# Mutating a minibinder against an Ahrensia DUF192 protein

The target was a DUF192 domain-containing protein from Ahrensia.

Target sequence: MKIFISLLMFFFAAACGNAQEPMRLDVHAEKLTVYDQAEMLGQFDIEIAHTEAQRSAGLMHRVDLPESSGMLFVFDGEAQRFFWMQNTPTPLDIIYADAKGVIVHIARDTTPFSTTPIPSRAPAQYAFEIHAGFSQKLGINVGQTLKHPVIGVAQ

Starting binder sequence: MDDVVGTYKIKDKNGKEHTLYLFEDDNGEYYAVVPTSTGSPLIVVESDKSKDAEEAIEDVIKKFMQ

Predicted structure:
Amino acid sequence: MKIFISLLMFFFAAACGNAQEPMRLDVHAEKLTVYDQAEMLGQFDIEIAHTEAQRSAGLMHRVDLPESSGMLFVFDGEAQRFFWMQNTPTPLDIIYADAKGVIVHIARDTTPFSTTPIPSRAPAQYAFEIHAGFSQKLGINVGQTLKHPVIGVAQ
Amino acid sequence: MDDVVGTYKIKDKNGKEHTLYLFEDDNGEYYAVVPTSTGSPLIVVESDKSKDAEEAIEDVIKKFMQ
């Protein structure tokens, strides 16, 4: 009597962001808006990365980000932040903001796939990633304000 | 303006290679970082700022090797 024992090894793959699979989060119901004092400069549909796993995955492997969309990264508090473009095919502008949503630094026109760390240059609680060139096109600069219901909320 | 003024390879106690990045800020002070994660944002070991680039490098290596 031949008994075939198929050893089906169940690998529980921890869903640590697969290097080849992009993360997609729900688009938030509220848009993120950029203000120069009372003047609205632009609005974006956003995905929000709250958890360490969501932030770590970010826009890696994303090729389908709409032009008026971005990703907002939410941290527990203000600190110097370092981003990079590892596994990131879409050229980005990276907008760093303090706990009040005031822009403290903008890294414009990042290089896809670069592994050079990109510092916030000041304590930041938020990072907002959009398509490269859009911060310049819309006149987004340091000292302006990101507004969204999640910005300014105690973490 | 590109803040990175130096890039170096270092090894940990297990012989694993890491990259050390040297930055210069707008005030001419240096700081160094060693990334310890692969996501973005990074988790880093970061030096104190110093007017002397070698002090920043030594500081981050000391912190990283602890």
């Amino acid at each position: 009597m031949k008994i075939f024992i198929s050893l089906l090894m169940f690998f529980f793959a921890a869903a640590c962001g697969n290097a080849q699979e992009p993360m997609r989060l729900d688009v938030h119901a509220e848009k993120l808006t950029v203000y120069d004092q009372a003047e609205m400069l632009g609005q974006f549909d956003i995905e929000i990365a709250h958890t360490e796993a969501q932030r770590s995955a970010g826009l890696m492997h994303r090729v389908d980000l709409p032009e008026s969309s971005g990703m907002l990264f939410v941290f527990d508090g203000e600190a110097q932040r370092f981003f990079w473009m590892q596994n990131t095919p879409t050229p980005l502008d990276i907008i760093y903001a303090d706990a009040k949503g005031v822009i403290v630094h903008i890294a414009r026109d990042t290089t896809p796939f670069s592994t050079t760390p990109i510092p916030s240059r000041a304590p930041a609680q938020y990072a907002f990633e959009i398509h490269a060139g859009f911060s310049q096109k819309l006149g987004i600069n340091v000292g302006q304000t990101l507004k969204h219901p999640v910005i300014g909320v105690a973490q | 303006m590109d803040d990175v003024v130096g890039t170096y390879k270092i090894k940990d106690k297990n012989g694993k290679e890491h990259t050390l990045y040297l930055f210069e800020d707008d005030n001419g002070e240096y700081y160094a970082v060693v990334p310890t994660s692969t996501g973005s944002p990074l988790i880093v070991v970061e030096s104190d700022k110093s007017k002397d680039a070698e002090e920043a490098i030594e500081d981050v290596i000391k912190k990283f090797m602890q």

All structures and changes in binding were predicted computationally, and none was confirmed by measurement.

## Round 1: Y31E

The binder received Y31E in its third strand, and predicted binding declined. The tyrosine had rested against target F82, whereas glutamate gave up that contact and hydrogen-bonded to target Q80. The polar bond apparently did not repay the lost aromatic packing. The starting sequence remained the working design.

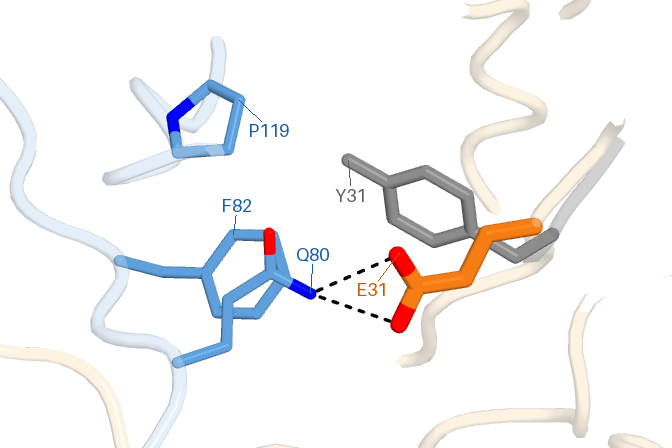
Y31E near target Q80, F82 and P119, with the old side chain in gray, the new one in orange and target residues in blue. These views use one predicted model apiece and draw its polar contacts as dashes; some don't hold up in repeat predictions, and the text doesn't count them.

## Round 2: F23R and L42F

With F23R and L42F, modelled association was strongly disfavored relative to the working design. Binder F23 had touched target F82, P117 and P119, while binder L42 lay against target F82, W84 and P117. The variant could not be placed reliably and was dropped. Either charge or extra bulk could have disrupted this hydrophobic patch.

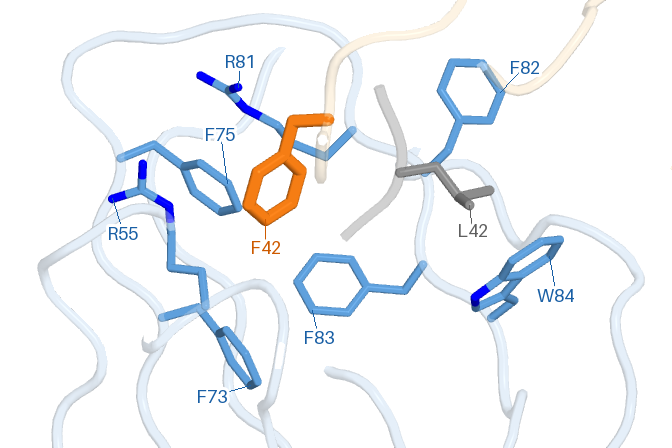
L42F laid onto the earlier design's pose, with target residues including F82, F83 and W84.

## Round 3: S40E

The computed verdict on S40E was strongly destabilizing for binding, so serine stayed. In the binder's loop, S40 had packed against target W84 and hydrogen-bonded to its backbone. Glutamate lost these contacts and came near target E129, where the like charges probably repelled. Binder T38 also lost its bond to target W84, and binder D3 its salt bridge to target R121.

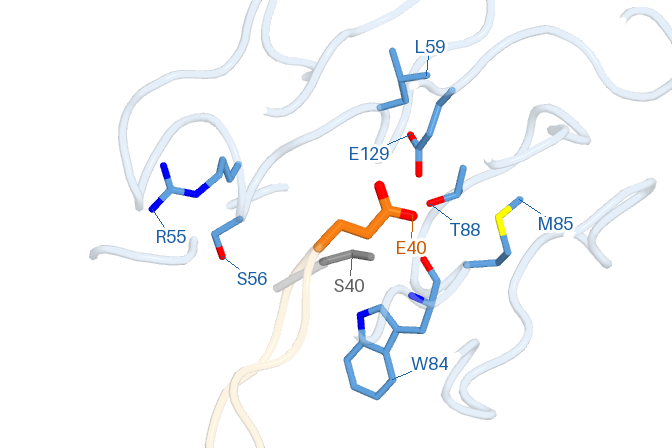
S40E among target residues including S56, W84 and E129.

## Round 4: G39A

The predicted effect of G39A was detrimental, and it was discarded. Alanine touched target S56 but lacked glycine's backbone hydrogen bond to target W84, and binder S40 lost its backbone pairing with target S56. Glycine can adopt backbone angles that other residues resist, so even a methyl group may have distorted this loop.

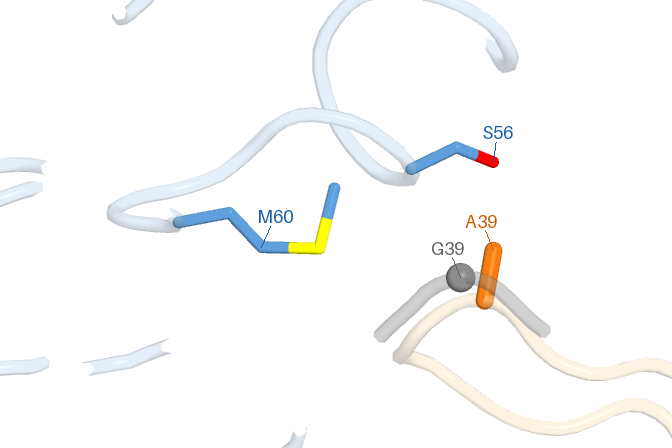
G39A beside target S56 and M60.

## Round 5: V44Y

V44Y was introduced into the binder's fourth strand, and predicted binding fell sharply. Valine had sat against target F82, but the variant gave no dependable arrangement of the complex. A tyrosine ring was plausibly too large for the space. Valine was retained.

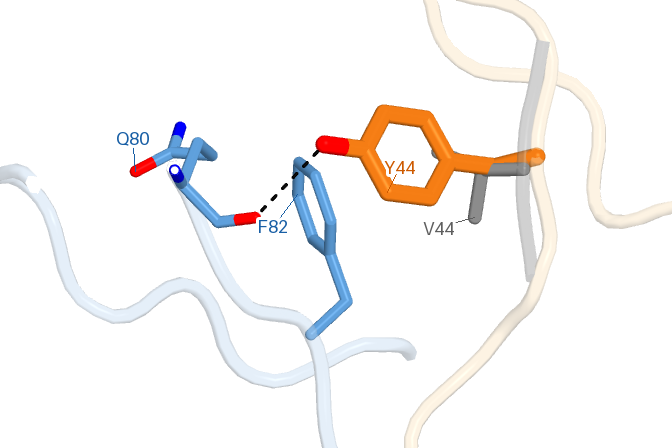
V44Y with target Q80 and F82.

## Round 6: D26T

For the binder carrying D26T, expected association was about on par with the working design, which was kept. Both residues only grazed target R121. That arginine lost its salt bridge with binder D3 and gained packing with binder D2, suggesting an adaptable edge of the interface.

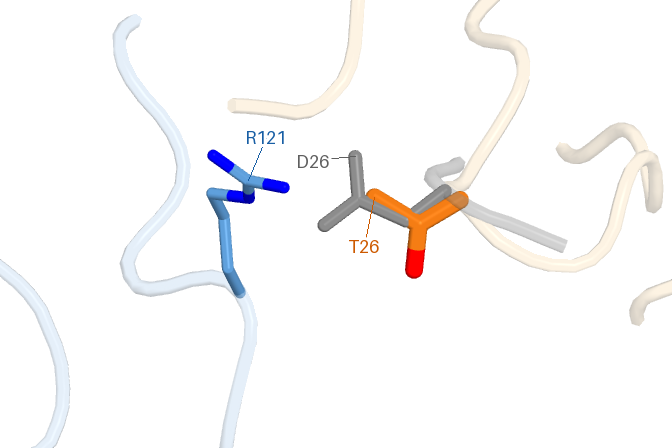
D26T near target R121.

## Round 7: T38S and G39Q

Together, T38S and G39Q were predicted to destabilize binding, and neither was adopted. Both positions lost their backbone hydrogen bonds to target W84, and the binder shifted. Like alanine before it, glutamine leaned on target S56 while binder S40 lost its pairing there. The resemblance pointed to the missing glycine, although T38S could have contributed.

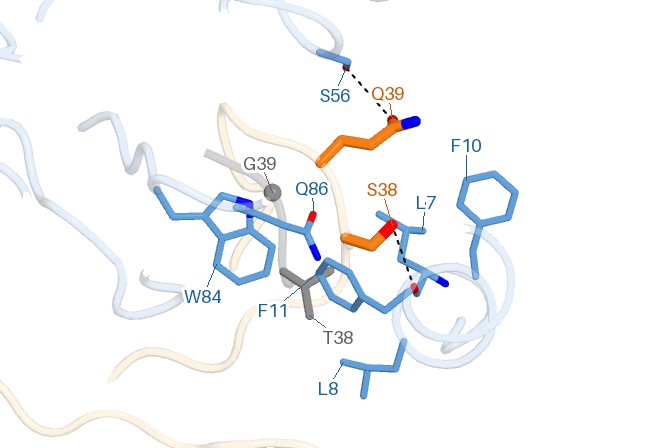
T38S and G39Q with target residues including S56, W84 and Q86.

## Round 8: V33I

The effect of V33I on modelled binding was favorable. Valine in the binder's third strand had contacted target F82. Isoleucine, one carbon larger, kept that contact and also reached target P117, probably filling spare hydrophobic space while preserving the branched shape that suits a strand. V33I entered the working design.

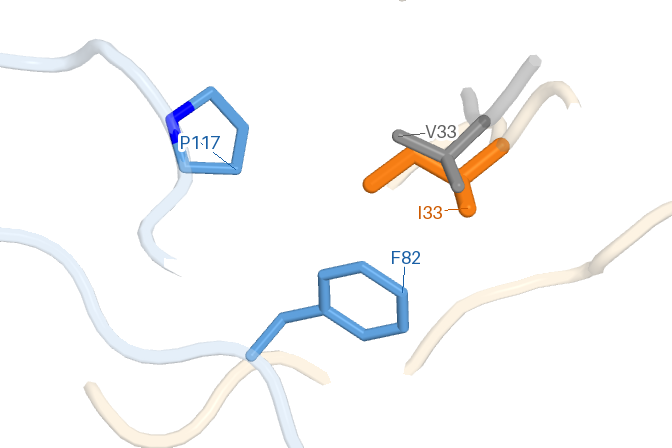
V33I beside target F82 and P117.

## Round 9: T38D

The binder's loop was given T38D, with essentially no change in predicted binding. Threonine's backbone hydrogen bond to target W84 disappeared, and aspartate only brushed target M60, W84 and Q86. That particular bond therefore seemed dispensable. The working design kept threonine.

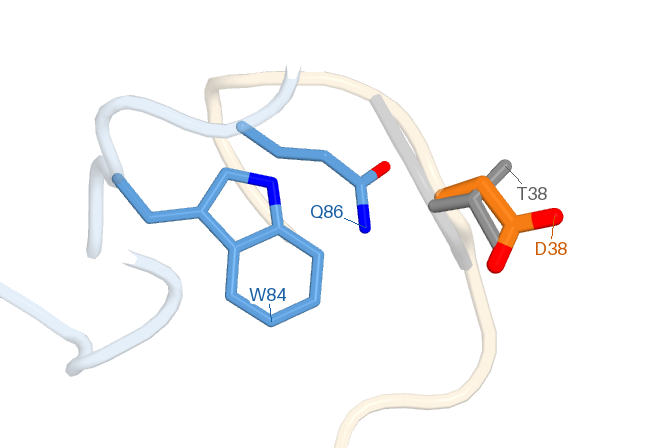
T38D near target W84 and Q86.

## Round 10: S40I and I43F

With S40I and I43F, computed association was heavily disfavored, and the pair was rejected. Phenylalanine made fuller contact with target E52. Isoleucine at position 40 packed against target S56, F83 and W84, but had no hydroxyl to bond with the backbone of target W84. Binder Y21 also lost its hydrogen bond to target T115. Replacing the small, polar serine was a plausible cause, though not an isolated one.

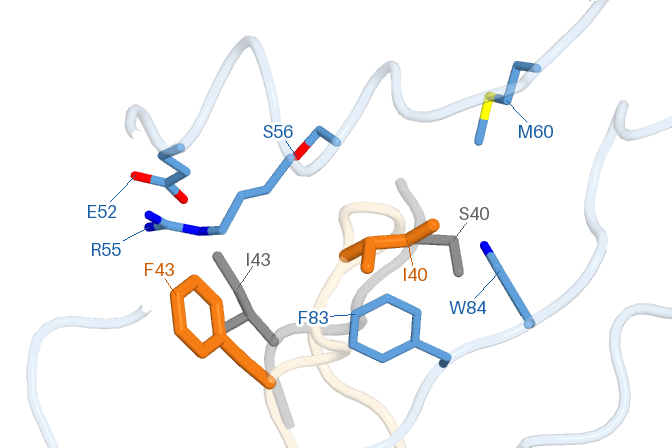
S40I and I43F with target residues including E52, S56, F83 and W84.

## Round 11: E54K and K63R

The prediction for E54K with K63R was roughly neutral for binding. Both positions lay in the binder's helix and had no lasting target contact before or after, which probably explained why even a charge reversal mattered little. Neither was carried forward.

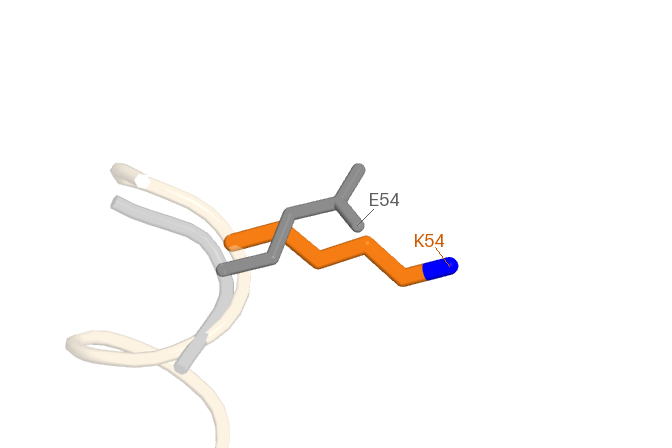
E54K, with no target residue close enough to draw.

## Round 12: M1Y and E46N

The modelled effect of M1Y with E46N was severely detrimental, and both were discarded. Binder M1 had hardly reached target R121, whereas binder E46 had hydrogen-bonded to target Q80 and packed against target F82. The shorter asparagine may have fallen short of these partners, but with paired mutations and no trustworthy placement, the cause remained uncertain.

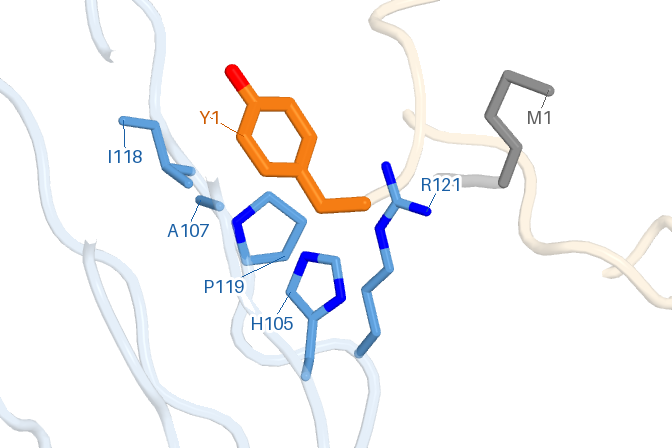
M1Y laid onto the earlier design's pose, near target residues including P119 and R121.

## Round 13: D2E and P41V

D2E and P41V were made together, and predicted binding dropped steeply. Binder D2 had rested on target P119 and R121, and binder P41 had nestled among target R55, F73, F75 and F83. No convincing complex emerged for the variant. Branched valine may have fitted that pocket poorly, although D2E could not be excluded. The working design was unchanged.

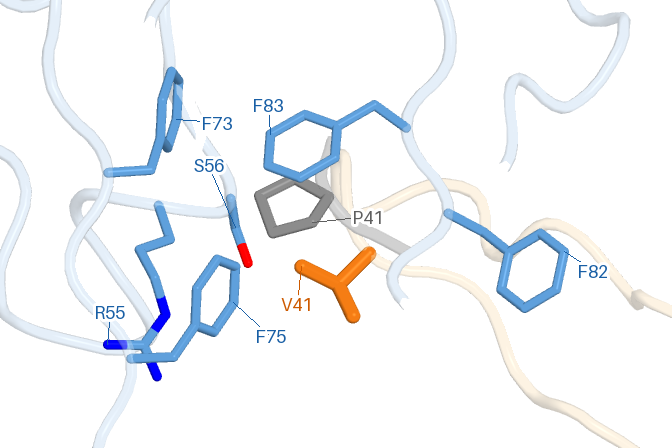
P41V among target residues including R55, F73, F75 and F83.

## Round 14: Y31W

For the Y31W binder, predicted association was much less favorable, so tyrosine stayed. In the working design, binder Y31 packed against target F82 and by now also hydrogen-bonded to target Q80. Tryptophan scarcely met either. Binder F23 also lost contact with target F82, and binder E46 its bond to target Q80, suggesting that the larger ring disturbed its neighbors.

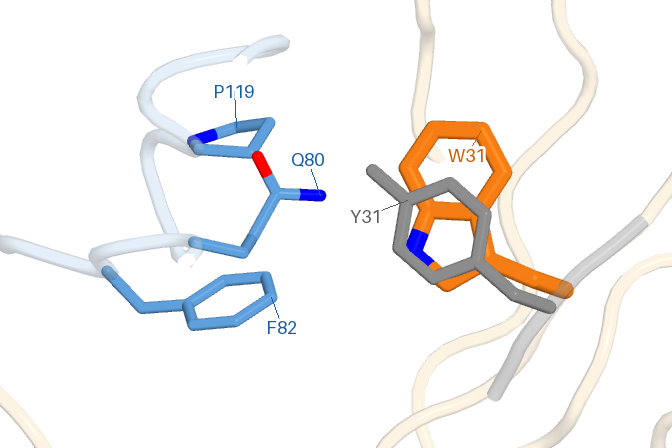
Y31W with target Q80, F82 and P119.

## Round 15: F23Y and S37E

The computed verdict on F23Y with S37E was strongly destabilizing, and neither was kept. Tyrosine preserved packing with target F82 and P119 and added a hydrogen bond to the backbone of target P117. Position 37 lost its faint contact with target W84, and binder T38 switched its backbone bond from target W84 to S56. These contacts did not readily explain so large a decline.

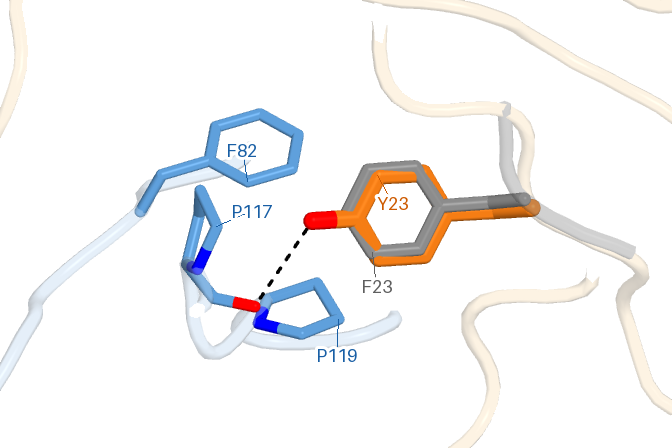
F23Y beside target F82, P117 and P119.

## Round 16: H18L and P41A

The predicted effect of H18L with P41A was strongly favorable, and both joined the working design. Position 18 had no persistent target contact in either form. Alanine at 41 lost proline's contact with target F73, kept those with target R55, F75 and F83, and formed a backbone hydrogen bond with target R55. Binder S40 rearranged too, trading its side-chain contacts with target W84 for backbone pairing and adding bonds to the backbones of target S56 and A57.

Proline lacks the backbone NH that alanine can donate, so P41A plausibly let the loop pair more fully with the target. Its share of the gain was not separated from that of H18L.

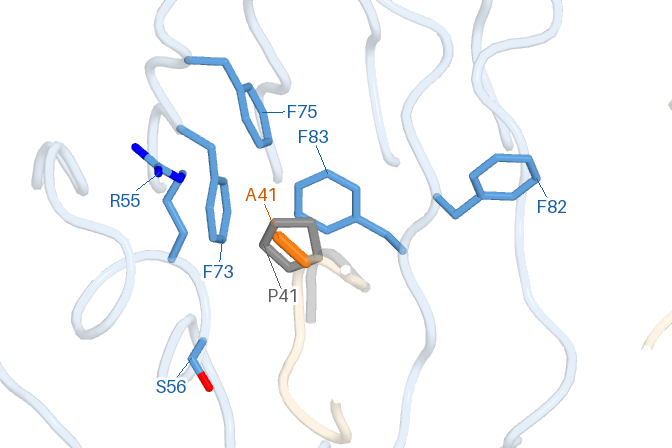
P41A among target residues including R55, S56, F75 and F83.

## Round 17: D26S and L42K

The binder received D26S and L42K, and expected binding declined greatly. Position 26 lost only a glancing contact with target R121. Lysine retained leucine's backbone bond to target F82 and its packing with target F82 and W84, but lost target P117, and the binder shifted. Placing a charge in this hydrophobic patch seemed the likelier cause. The pair was dropped.

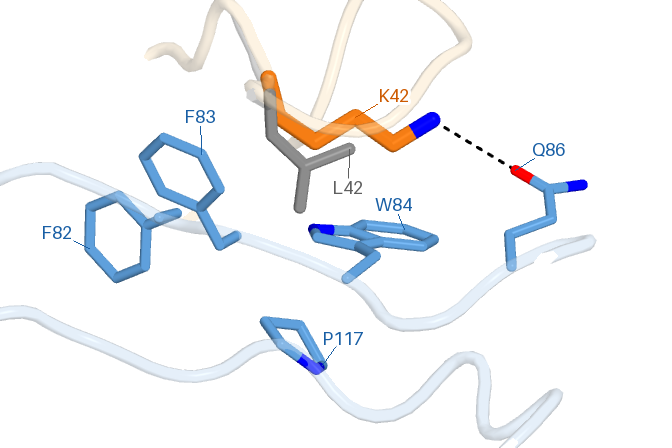
L42K with target residues including F82, W84 and P117.

## Round 18: V44P and E46L

With V44P and E46L, modelled association was disfavored relative to the working design, which stood. Both new side chains still met target F82, but leucine could not hydrogen-bond to target Q80, and binder T38 lost its bond to target W84. Proline may also have strained the strand. New packing elsewhere, including binder Y21 against target W84, apparently did not compensate.

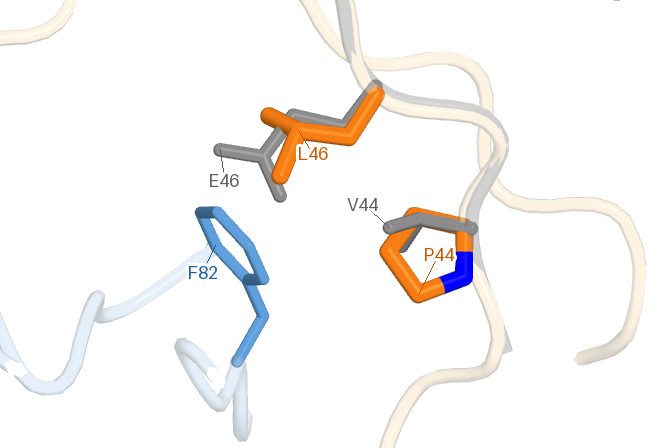
V44P and E46L near target F82, with the old binder laid onto the new pose.

## Round 19: D2E and D26F

D2E with D26F was predicted to be about neutral for binding and was not adopted. Binder D2 had packed against target P119 and R121, and binder D26 had skimmed target R121. Neither replacement held a steady contact, again suggesting that this edge contributed little.

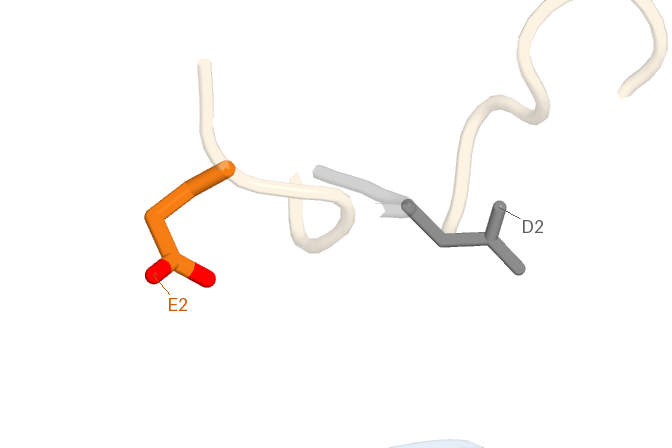
D2E, with the old binder laid onto the new pose and no target residue close enough to draw.

## The resulting design: H18L, V33I and P41A

The best design carried H18L, V33I and P41A. Its predicted binding was far better than that of the starting binder, and its interface was modelled with confidence.

Final binder sequence: MDDVVGTYKIKDKNGKELTLYLFEDDNGEYYAIVPTSTGSALIVVESDKSKDAEEAIEDVIKKFMQ

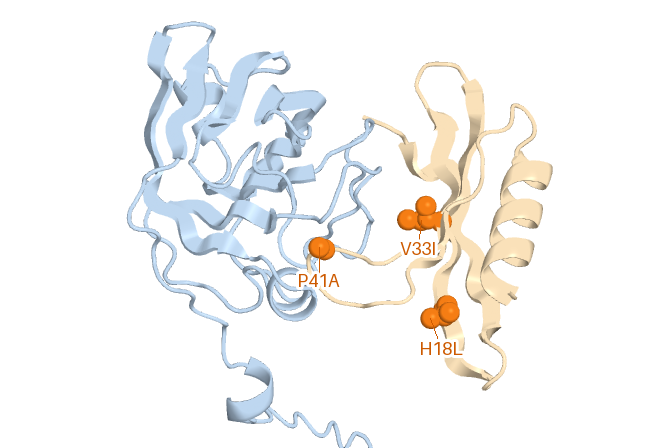
The whole final complex, with the target in pale blue, the binder in pale orange and the H18L, V33I and P41A side chains as orange spheres.

## What this target wants from a binder

The predictions favored a closely fitted hydrophobic surface around target F82 and P117, supplied by binder Y21, F23, Y31, I33, L42 and V44. A small increase in size helped at position 33, whereas tryptophan at 31 and tyrosine at 44 were costly. Every variant placing a charge at 23, 31 or 42 fared worse, although only Y31E was tested alone. Beside this patch, glutamate at binder position 46 bonded to target Q80, and both double mutants that replaced it lost ground.

The predictions also favored small residues in the binder loop that paired with the backbones of target R55, S56, F82 and W84. The preferred set was glycine at 39, serine at 40 and alanine at 41 (introduced alongside H18L), followed by leucine at 42. Variants with larger side chains at 39 or 40, or with valine at 41, were disfavored. Binder positions 2, 26, 38, 54 and 63 each tolerated some substitution, but offered no predicted gain.